The ArnR1-like winged helix-turn-helix domain-containing protein from unclassified Nitrososphaerota posed a problem of mixed chemistry. Across its helices and strands, aromatic and aliphatic side chains lay beside charged and polar ones. A binder had to cover the greasy surface while offering partners to any polar groups it took out of water.

Target sequence: MVHNNATVTDTLAIILASATGKGVSDKEIMSRTHLSYNYLLRYLTVLFQNVLIEYDESTNLLTTSEKGKRLLVTCKEIRKFIH

Starting nanobody sequence: QVQLQESGGGLVMTGGSLRLSCAVSGRTSFILALAWFRQAPGKEREFVSGMEWMRGSTYSADSVKDRFTISRDKTKNTVYLQMNSLKPEDTAVYYCAAKVRYSDESRRSPDIYDYWGQGTQVTVSS

Modelled complex:
């Protein structure tokens, strides 16, 4: 579980991890991250612009891209070396 | 990366109705909102109606909120502006615009919209 002092990078990783597989709704991400909708949109701007996450209009789900999955693996490895 | 193409403009009598379409193509997965703006000759571009992309919430200028309705067909990637009870003062070029970045600025400001269509002319005659 992310601590209260989570960085922007930690929050991005939680979002990416939450949206793997079939994806998740914005409400589910908000529940897991404790973000307001507007703060979620700030993170989604970064994730969309870097093609790390995608929004599927037919299902209303956010789904982590293949690029996002690779980044998530890298972030997990880096976390092992951070205090 | 987003392309917007308006259609459905034309000449209509006062009291009439018209439906504008905005076809959305390209990379649509990062759109946060889509809005209609209009610009009459000699005036600044003004906000008409908008829709938040993920939640579908709509908002309209007070001058049109009882007459114009924004809607979306997700299967066609198309946003519509249904304009009823048209008046001569509704004569303008109507633009579709897409917002792809979060901003704290007013959602009615054209400055926060990154992508714009070429516009479609609506003329309301007496």
């Amino acid at each position: 579980m992310v601590h209260n002092n989570a960085t922007v990078t930690d929050t991005l990783a939680i979002i990416l991890a939450s949206a793997t597989g079939k994806g998740v709704s914005d409400k589910e991400i908000m529940s897991r991250t404790h973000l307001s909708y507007n703060y979620l949109l700030r993170y989604l701007t970064v994730l969309f612009q870097n093609v790390l996450i995608e929004y599927d209009e037919s299902t209303n789900l956010l789904t982590t891209s293949e690029k996002g999955k690779r980044l998530l693996v890298t972030c997990k490895e880096i976390r092992k070396f951070i205090h | 990366q987003v392309q917007l193409q308006e259609s459905g403009g034309g000449l209509v009598m006062t009291g009439g109705s018209l439906r504008l379409s905005c076809a959305v193509s390209g990379r649509t997965s990062f759109i946060l909102a889509l809005a209609w703006f209009r610009q009459a000759p000699g005036k600044e571009r003004e906000f008409v109606s908008g829709m938040e992309w993920m939640r579908g919430s709509t908002y309209s200028a007070d001058s049109v909120k009882d007459r114009f309705t924004i809607s979306r067909d997700k299967t066609k990637n198309t946003v519509y502006l249904q304009m009823n009870s048209l008046k001569p003062e509704d004569t303008a070029v109507y633009y579709c615009a897409a917002k792809v970045r979060y901003s704290d600025e007013s959602r009615r400001s054209p400055d926060i919209y990154d992508y714009w269509g070429q516009g479609t002319q609506v003329t309301v005659s007496s």

All structures and outcomes here were computed, and none was tested by experiment. Residues are numbered sequentially along each chain, not by an antibody convention.

The nanobody began with all three binding loops engaged. CDR1 rested on the target's Phe48 and Glu54, CDR2 reached from its Asp26 and Tyr37 to Tyr55 and Glu57, and CDR3 lay along its helical stretch from Asn38 to Thr45.

## Step 1: Two charges in CDR2

E52D/R55Q gave a better predicted binder and became the running best. Glu52 had only grazed target Tyr37, whereas the shorter Asp52 packed against it and formed a hydrogen bond. Gln55 stayed on that ring and replaced arginine's salt bridge to target Asp26 with a hydrogen bond. Framework Lys74 also gained a bond to the backbone of target Glu57. A better-placed carboxylate may have helped, but the changes were not separated.

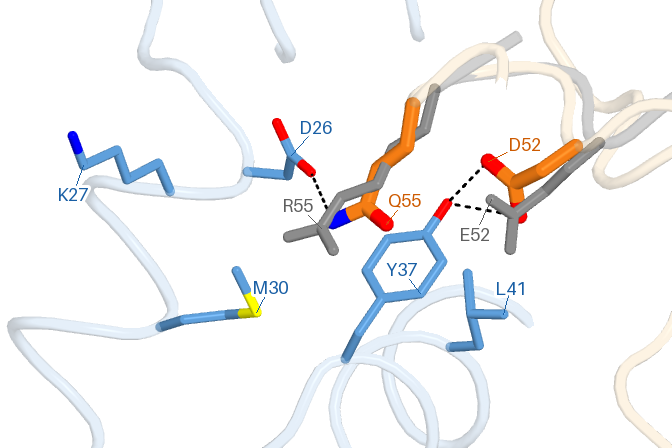
E52D/R55Q near target Asp26 and Tyr37, with old side chains in gray, new ones in orange and target residues in blue. These views use one predicted model apiece and draw its polar contacts as dashes; the text follows the consensus of the predictions, so the two can differ.

## Step 2: Positions 29, 53 and 55

With S29Y/W53N/Q55M, predicted affinity fell sharply. Binder Ser29 and Trp53 had rested on target Tyr55, while Trp53 and Gln55 had hydrogen-bonded to target Glu57 and Asp26, respectively. The variant could not be placed reliably, leaving the fate of those contacts unknown.

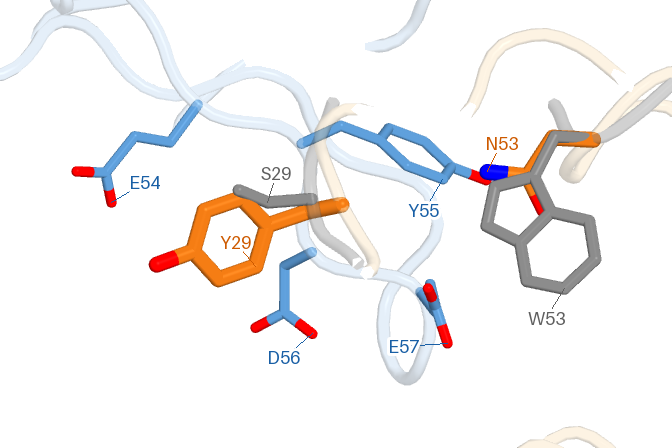
S29Y/W53N laid onto the earlier pose, near target Tyr55 and Glu57.

## Step 3: Methionine in CDR1

Adding S29M was expected to make binding far weaker. A long, nonpolar side chain replaced the small serine against target Tyr55, and no dependable complex emerged. Because this change stood alone, it suggested that the position had little room or needed serine's polarity.

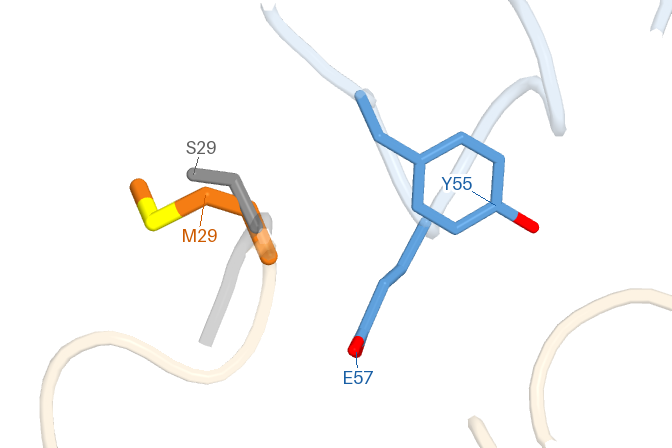
S29M beside target Tyr55 and Glu57.

## Step 4: Positions 55 and 104

Q55V/D104E was predicted to bind far more loosely than the running best. Valine's side chain could not reproduce the hydrogen bond to target Asp26, and glutamate lengthened the acid that had paired with target Arg42. Without a credible pose, neither could be singled out.

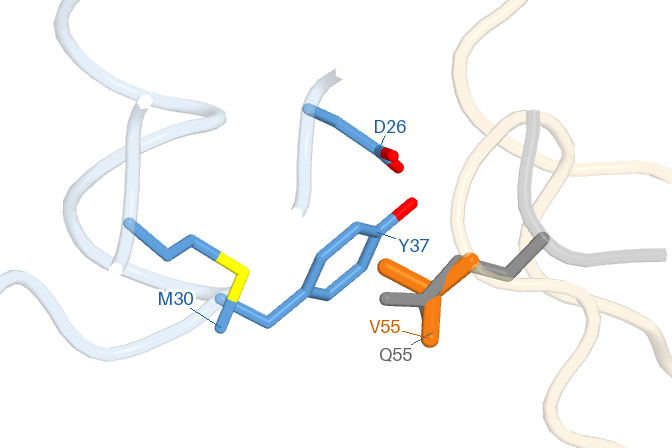
Q55V near target Asp26, Met30 and Tyr37.

## Step 5: An amide and two rings

The T28N/S29F/D104W variant bound worse in the prediction and was dropped. Thr28 had hydrogen-bonded to target Glu57, Ser29 had touched target Tyr55, and Asp104 had formed a salt bridge with target Arg42. None of their replacements held a lasting contact. New packing by binder Phe30 and Met54 apparently did not compensate, and other contacts were lost as well.

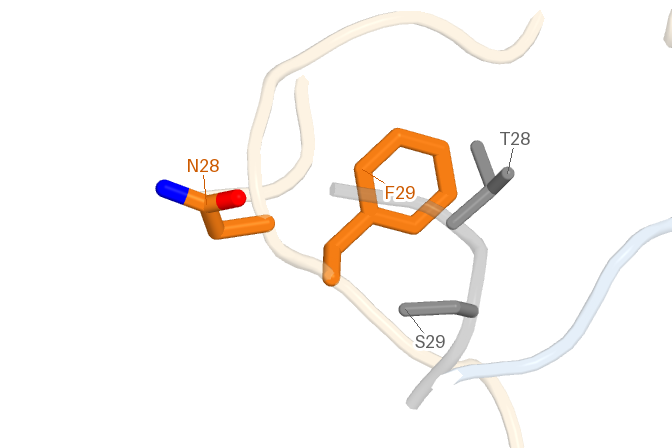
T28N/S29F, with the old binder laid onto the new pose.

## Step 6: Positions 30, 32 and 52

F30M/L32D/D52E gave a far worse predicted binder, with no trustworthy pose. Binder Phe30 and Leu32 had both covered target Phe48. Putting a charged aspartate against that ring plausibly carried a desolvation cost, although the methionine or the return to Glu52 could also have contributed.

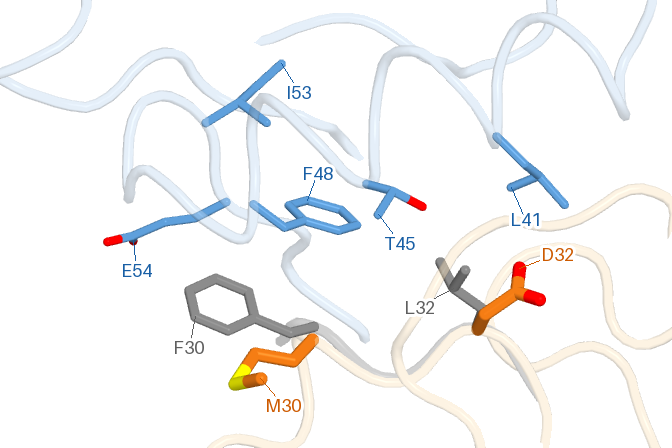
F30M/L32D laid onto the earlier pose, near target Thr45 and Phe48.

## Step 7: Two threonines

With S29T/D104T, computed affinity fell steeply, and the binder's placement became uncertain. Thr29 added a branch where serine had met target Tyr55, and Thr104 removed the charge facing target Arg42. Crowding and a lost ion pair were both possible causes.

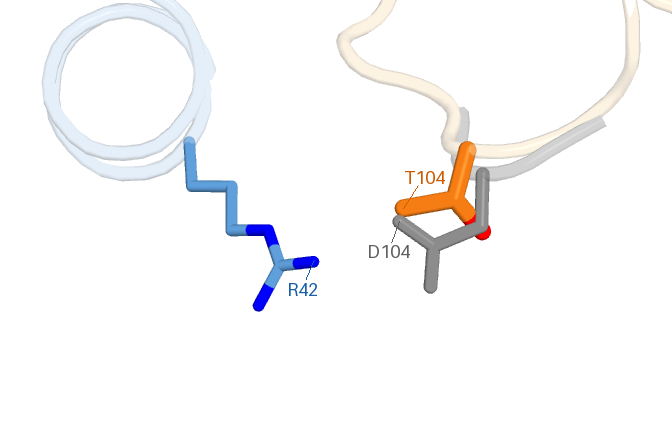
D104T laid onto the earlier pose, beside target Arg42.

## Step 8: A change in each loop

Adding F30G/S57T/R101N was expected to tighten binding, and all three changes were carried forward. In CDR3, Asn101 retained arginine's packing on target Thr45 and added a hydrogen bond to target Gln49. Amides make natural partners because each can both donate and accept.

Gly30 gave up most of the contact with target Phe48, while neighboring binder Ser29 gained a hydrogen bond to the backbone of target Tyr55. Glycine may have let CDR1 settle against that strand. Binder Thr57 made no persistent contact, and the gain could be credited only to the set.

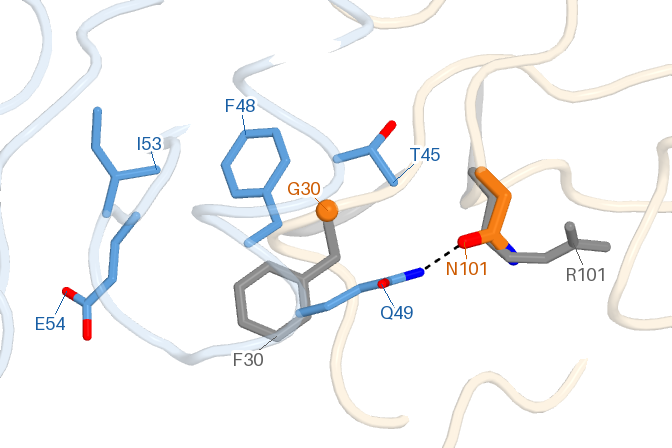
F30G/R101N near target Thr45, Phe48 and Gln49.

## Step 9: An isomer at position 34

L34I was predicted to bind about as well as the running best and was not retained. Neither side chain engaged the target steadily from this CDR1 position. Binder Asn101 lost its packing on target Thr45 at no evident cost.

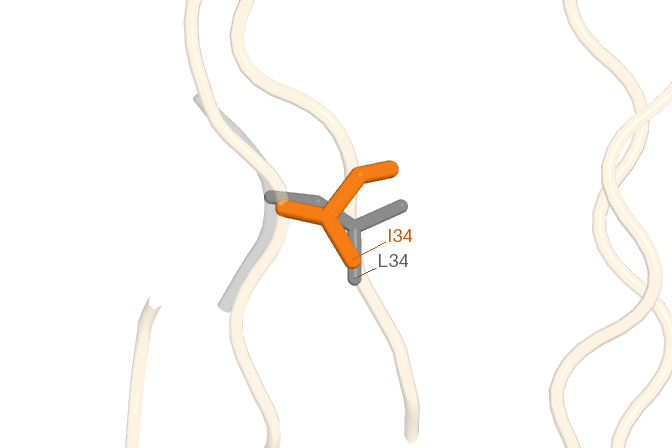
L34I in the binder.

## Step 10: Two asparagines

The S29N/Y102N variant was set aside for weaker predicted binding. Asn29 hydrogen-bonded to the target backbone at Ile53 and Tyr55 and touched target Phe48. Asn102 kept contact with target Leu41 and Arg42, but lost tyrosine's packing on target Asn38 and its backbone hydrogen bond to target Thr45. Binder Leu32 and Asn101 also lost packing. These losses may have outweighed the gains along the strand.

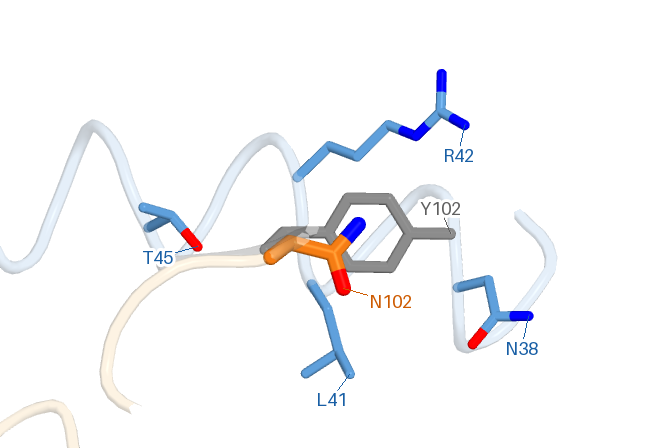
Y102N beside target Asn38, Leu41, Arg42 and Thr45.

## Step 11: Positions 29, 100 and 102

S29D/V100N/Y102F produced a much poorer binder in the prediction. Phe102 preserved tyrosine's contacts, and position 100 remained marginal. Asp29 lost the bond to the backbone of target Tyr55 and lay against target Glu54, while binder Leu32 left target Phe48. Repulsion between the acids was a plausible contributor.

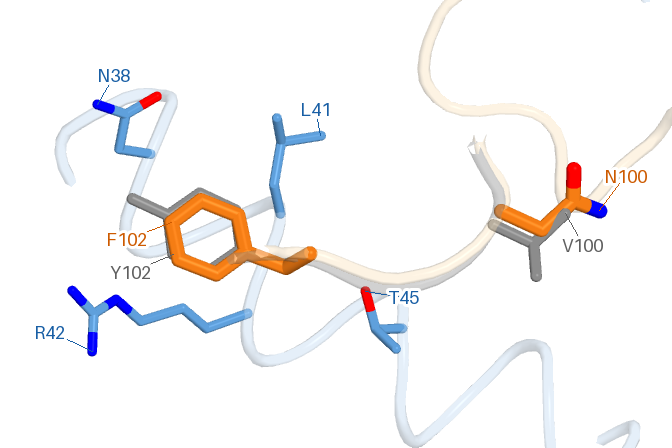
V100N/Y102F near target Leu41, Arg42 and Thr45.

## Step 12: Positions 30, 57 and 101

With G30K/T57S/N101D, modelled affinity fell a long way, and no convincing pose remained. Lysine brought bulk and charge where glycine had skimmed target Phe48, and aspartate removed a hydrogen-bond donor from the position facing target Gln49. Either seemed a likelier cause than restoring binder Ser57, which earlier running bests had carried.

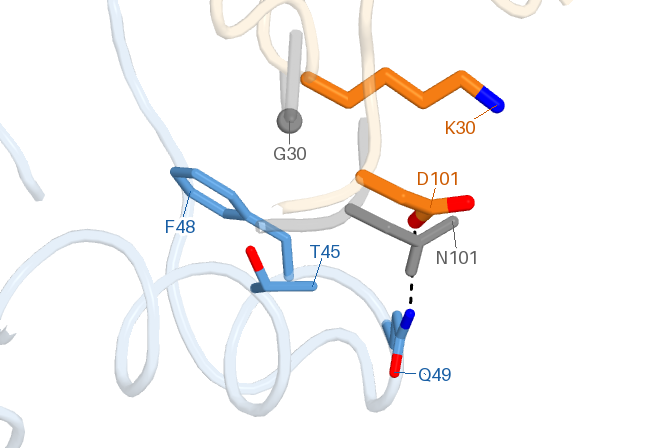
G30K/N101D near target Thr45, Phe48 and Gln49.

## Step 13: Arginine in CDR2

Adding W53R was expected to leave binding about the same, and tryptophan stayed. Arg53 still packed against target Tyr55 and Glu57, with a salt bridge replacing the hydrogen bond to the latter. Binder Gln55 lost its bond to target Asp26. Tryptophan and arginine both offer a flat group bearing a donor, which may explain the even trade.

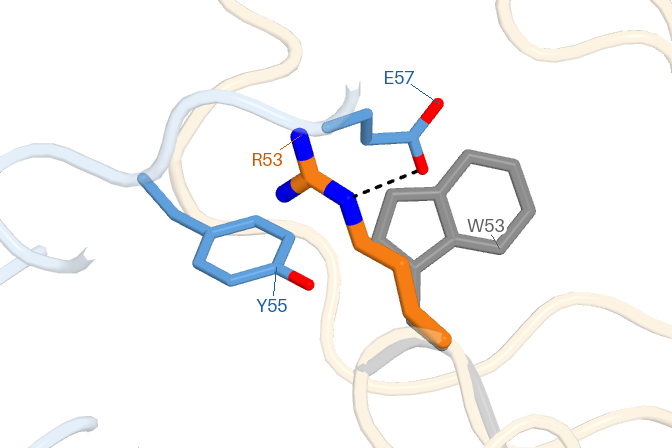
W53R beside target Tyr55 and Glu57.

## Step 14: Phenylalanine and proline

S29F/Q55P was computed to bind much more loosely than the running best and could not be positioned with confidence. Neither new side chain could supply the former hydrogen bonds, to the backbone of target Tyr55 and to target Asp26. Proline may also have distorted CDR2.

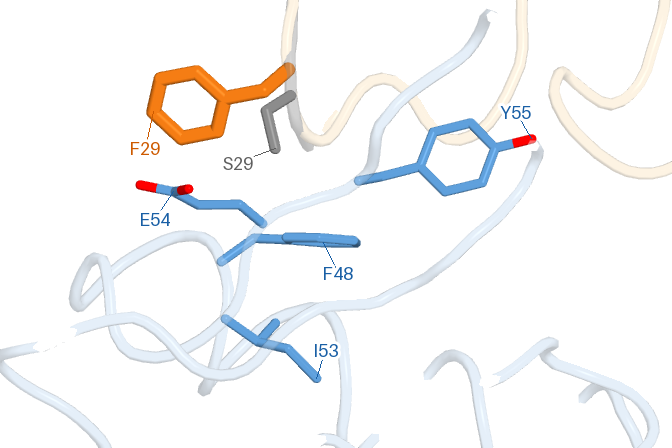
S29F laid onto the earlier pose, near target Phe48, Glu54 and Tyr55.

## Step 15: Position 99

The K99Q variant bound better in the prediction and became the running best. Neither residue made a stable target contact from this CDR3 position, and binder Arg72 lost a salt bridge to target Glu57. The contacts did not explain the gain.

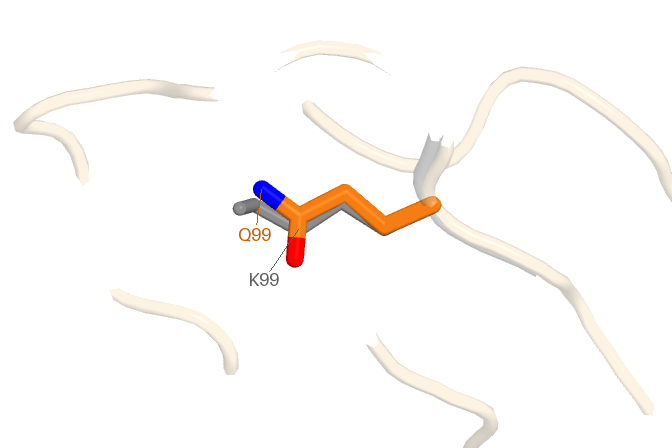
K99Q in the binder.

## Step 16: Positions 52, 53 and 104

D52E/W53R/D104N made a far worse predicted binder. Glu52 kept the contacts with target Tyr37, and Arg53 again paired with target Glu57, but Asn104 reduced the salt bridge with target Arg42 to a hydrogen bond. Binder Arg27 and Ser29 lost their bonds to the target backbone, although Arg72 regained its salt bridge. Since W53R alone had been neutral earlier, the other changes or their combination seemed responsible.

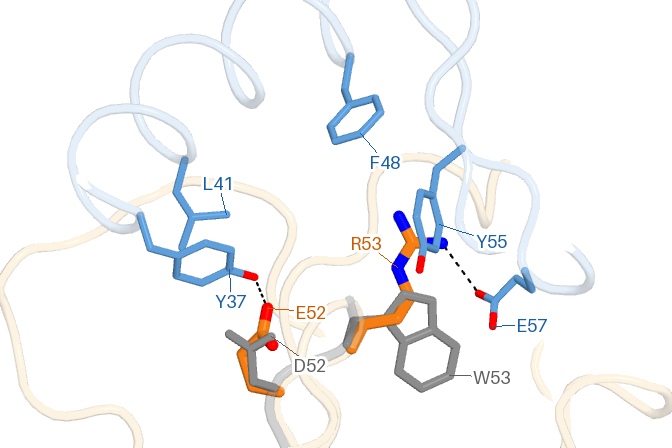
D52E/W53R near target Tyr37, Tyr55 and Glu57.

## Step 17: Three added carbons

With S29T/G30A/V100I, predicted affinity dropped heavily. Ala30 gained packing on target Phe48, and Ile100 stayed peripheral. Thr29 touched target Tyr55 without serine's bond to its backbone, and binder Trp53 lost packing on target Tyr55 and Glu57. Even these small additions may have shifted the fit along the strand.

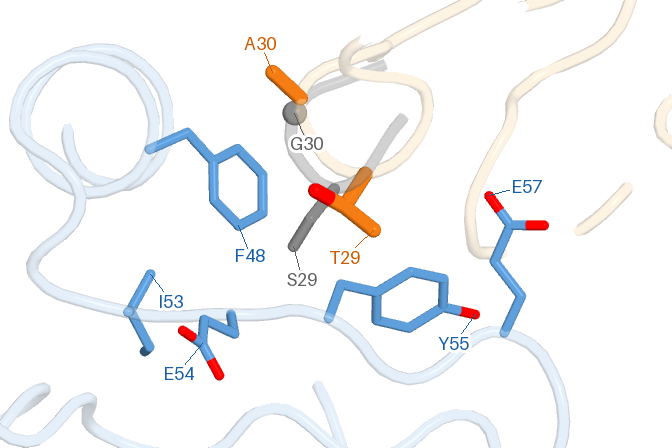
S29T/G30A near target Phe48, Tyr55 and Glu57.

## Step 18: Positions 29, 54 and 101

Adding S29F/M54W/N101S was expected to weaken binding greatly, and no reliable arrangement was found. Flexible Met54 had nestled among target Tyr37, Leu44, Tyr55 and Leu62, where a rigid indole might not fit. The accompanying changes replaced the hydrogen-bond partners of target Tyr55 and Gln49, so the cause remained unresolved.

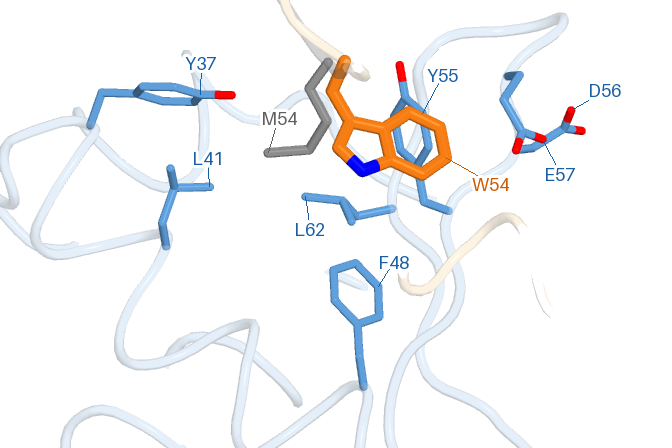
M54W laid onto the earlier pose, near target Tyr37, Tyr55 and Leu62.

## The resulting design

The best design came from step 15 and carried F30G/E52D/R55Q/S57T/K99Q/R101N. It was predicted to bind far better than the starting nanobody, with moderate confidence in the modelled interface.

Final sequence: QVQLQESGGGLVMTGGSLRLSCAVSGRTSGILALAWFRQAPGKEREFVSGMDWMQGTTYSADSVKDRFTISRDKTKNTVYLQMNSLKPEDTAVYYCAAQVNYSDESRRSPDIYDYWGQGTQVTVSS

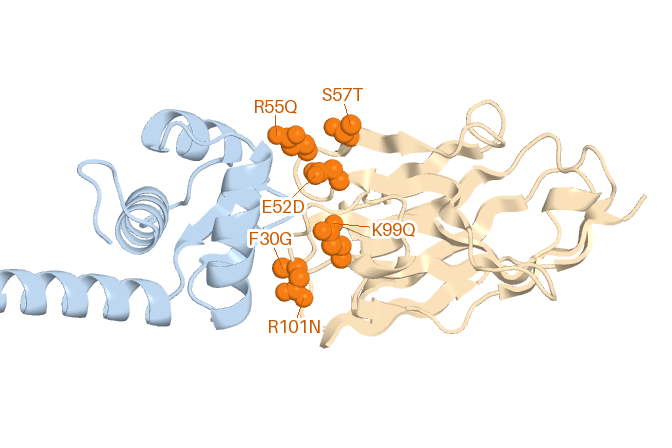
The final complex, with the target in pale blue, the binder in pale orange and side chains that differ from the start as orange spheres.

The predictions favored hydrophobic packing bordered by well-matched polar groups. Binder Met54 supplied a flexible nonpolar chain among the target's tyrosines and leucines, Leu32 covered target Phe48, and Tyr102 laid a ring along the target helix, though none was changed alone. Binder position 53 accepted either tryptophan or arginine against target Tyr55 and Glu57.

Around that packing, the favored binder had a small serine at 29 for the backbone of target Tyr55, with glycine beside it. It presented Asp52 to target Tyr37 and Asp104 to target Arg42, and the neutral amides Gln55 and Asn101 to target Asp26 and Gln49. Glutamine was preferred to lysine at binder position 99, for reasons unknown.

The clearest thing the predictions disfavored was enlarging binder Ser29: every variant that did so fared worse, although only methionine was tried alone. More tentatively, the combined changes argued against replacing binder Asp104, shrinking Tyr102, enlarging Met54, making position 55 nonpolar or placing charge against target Phe48.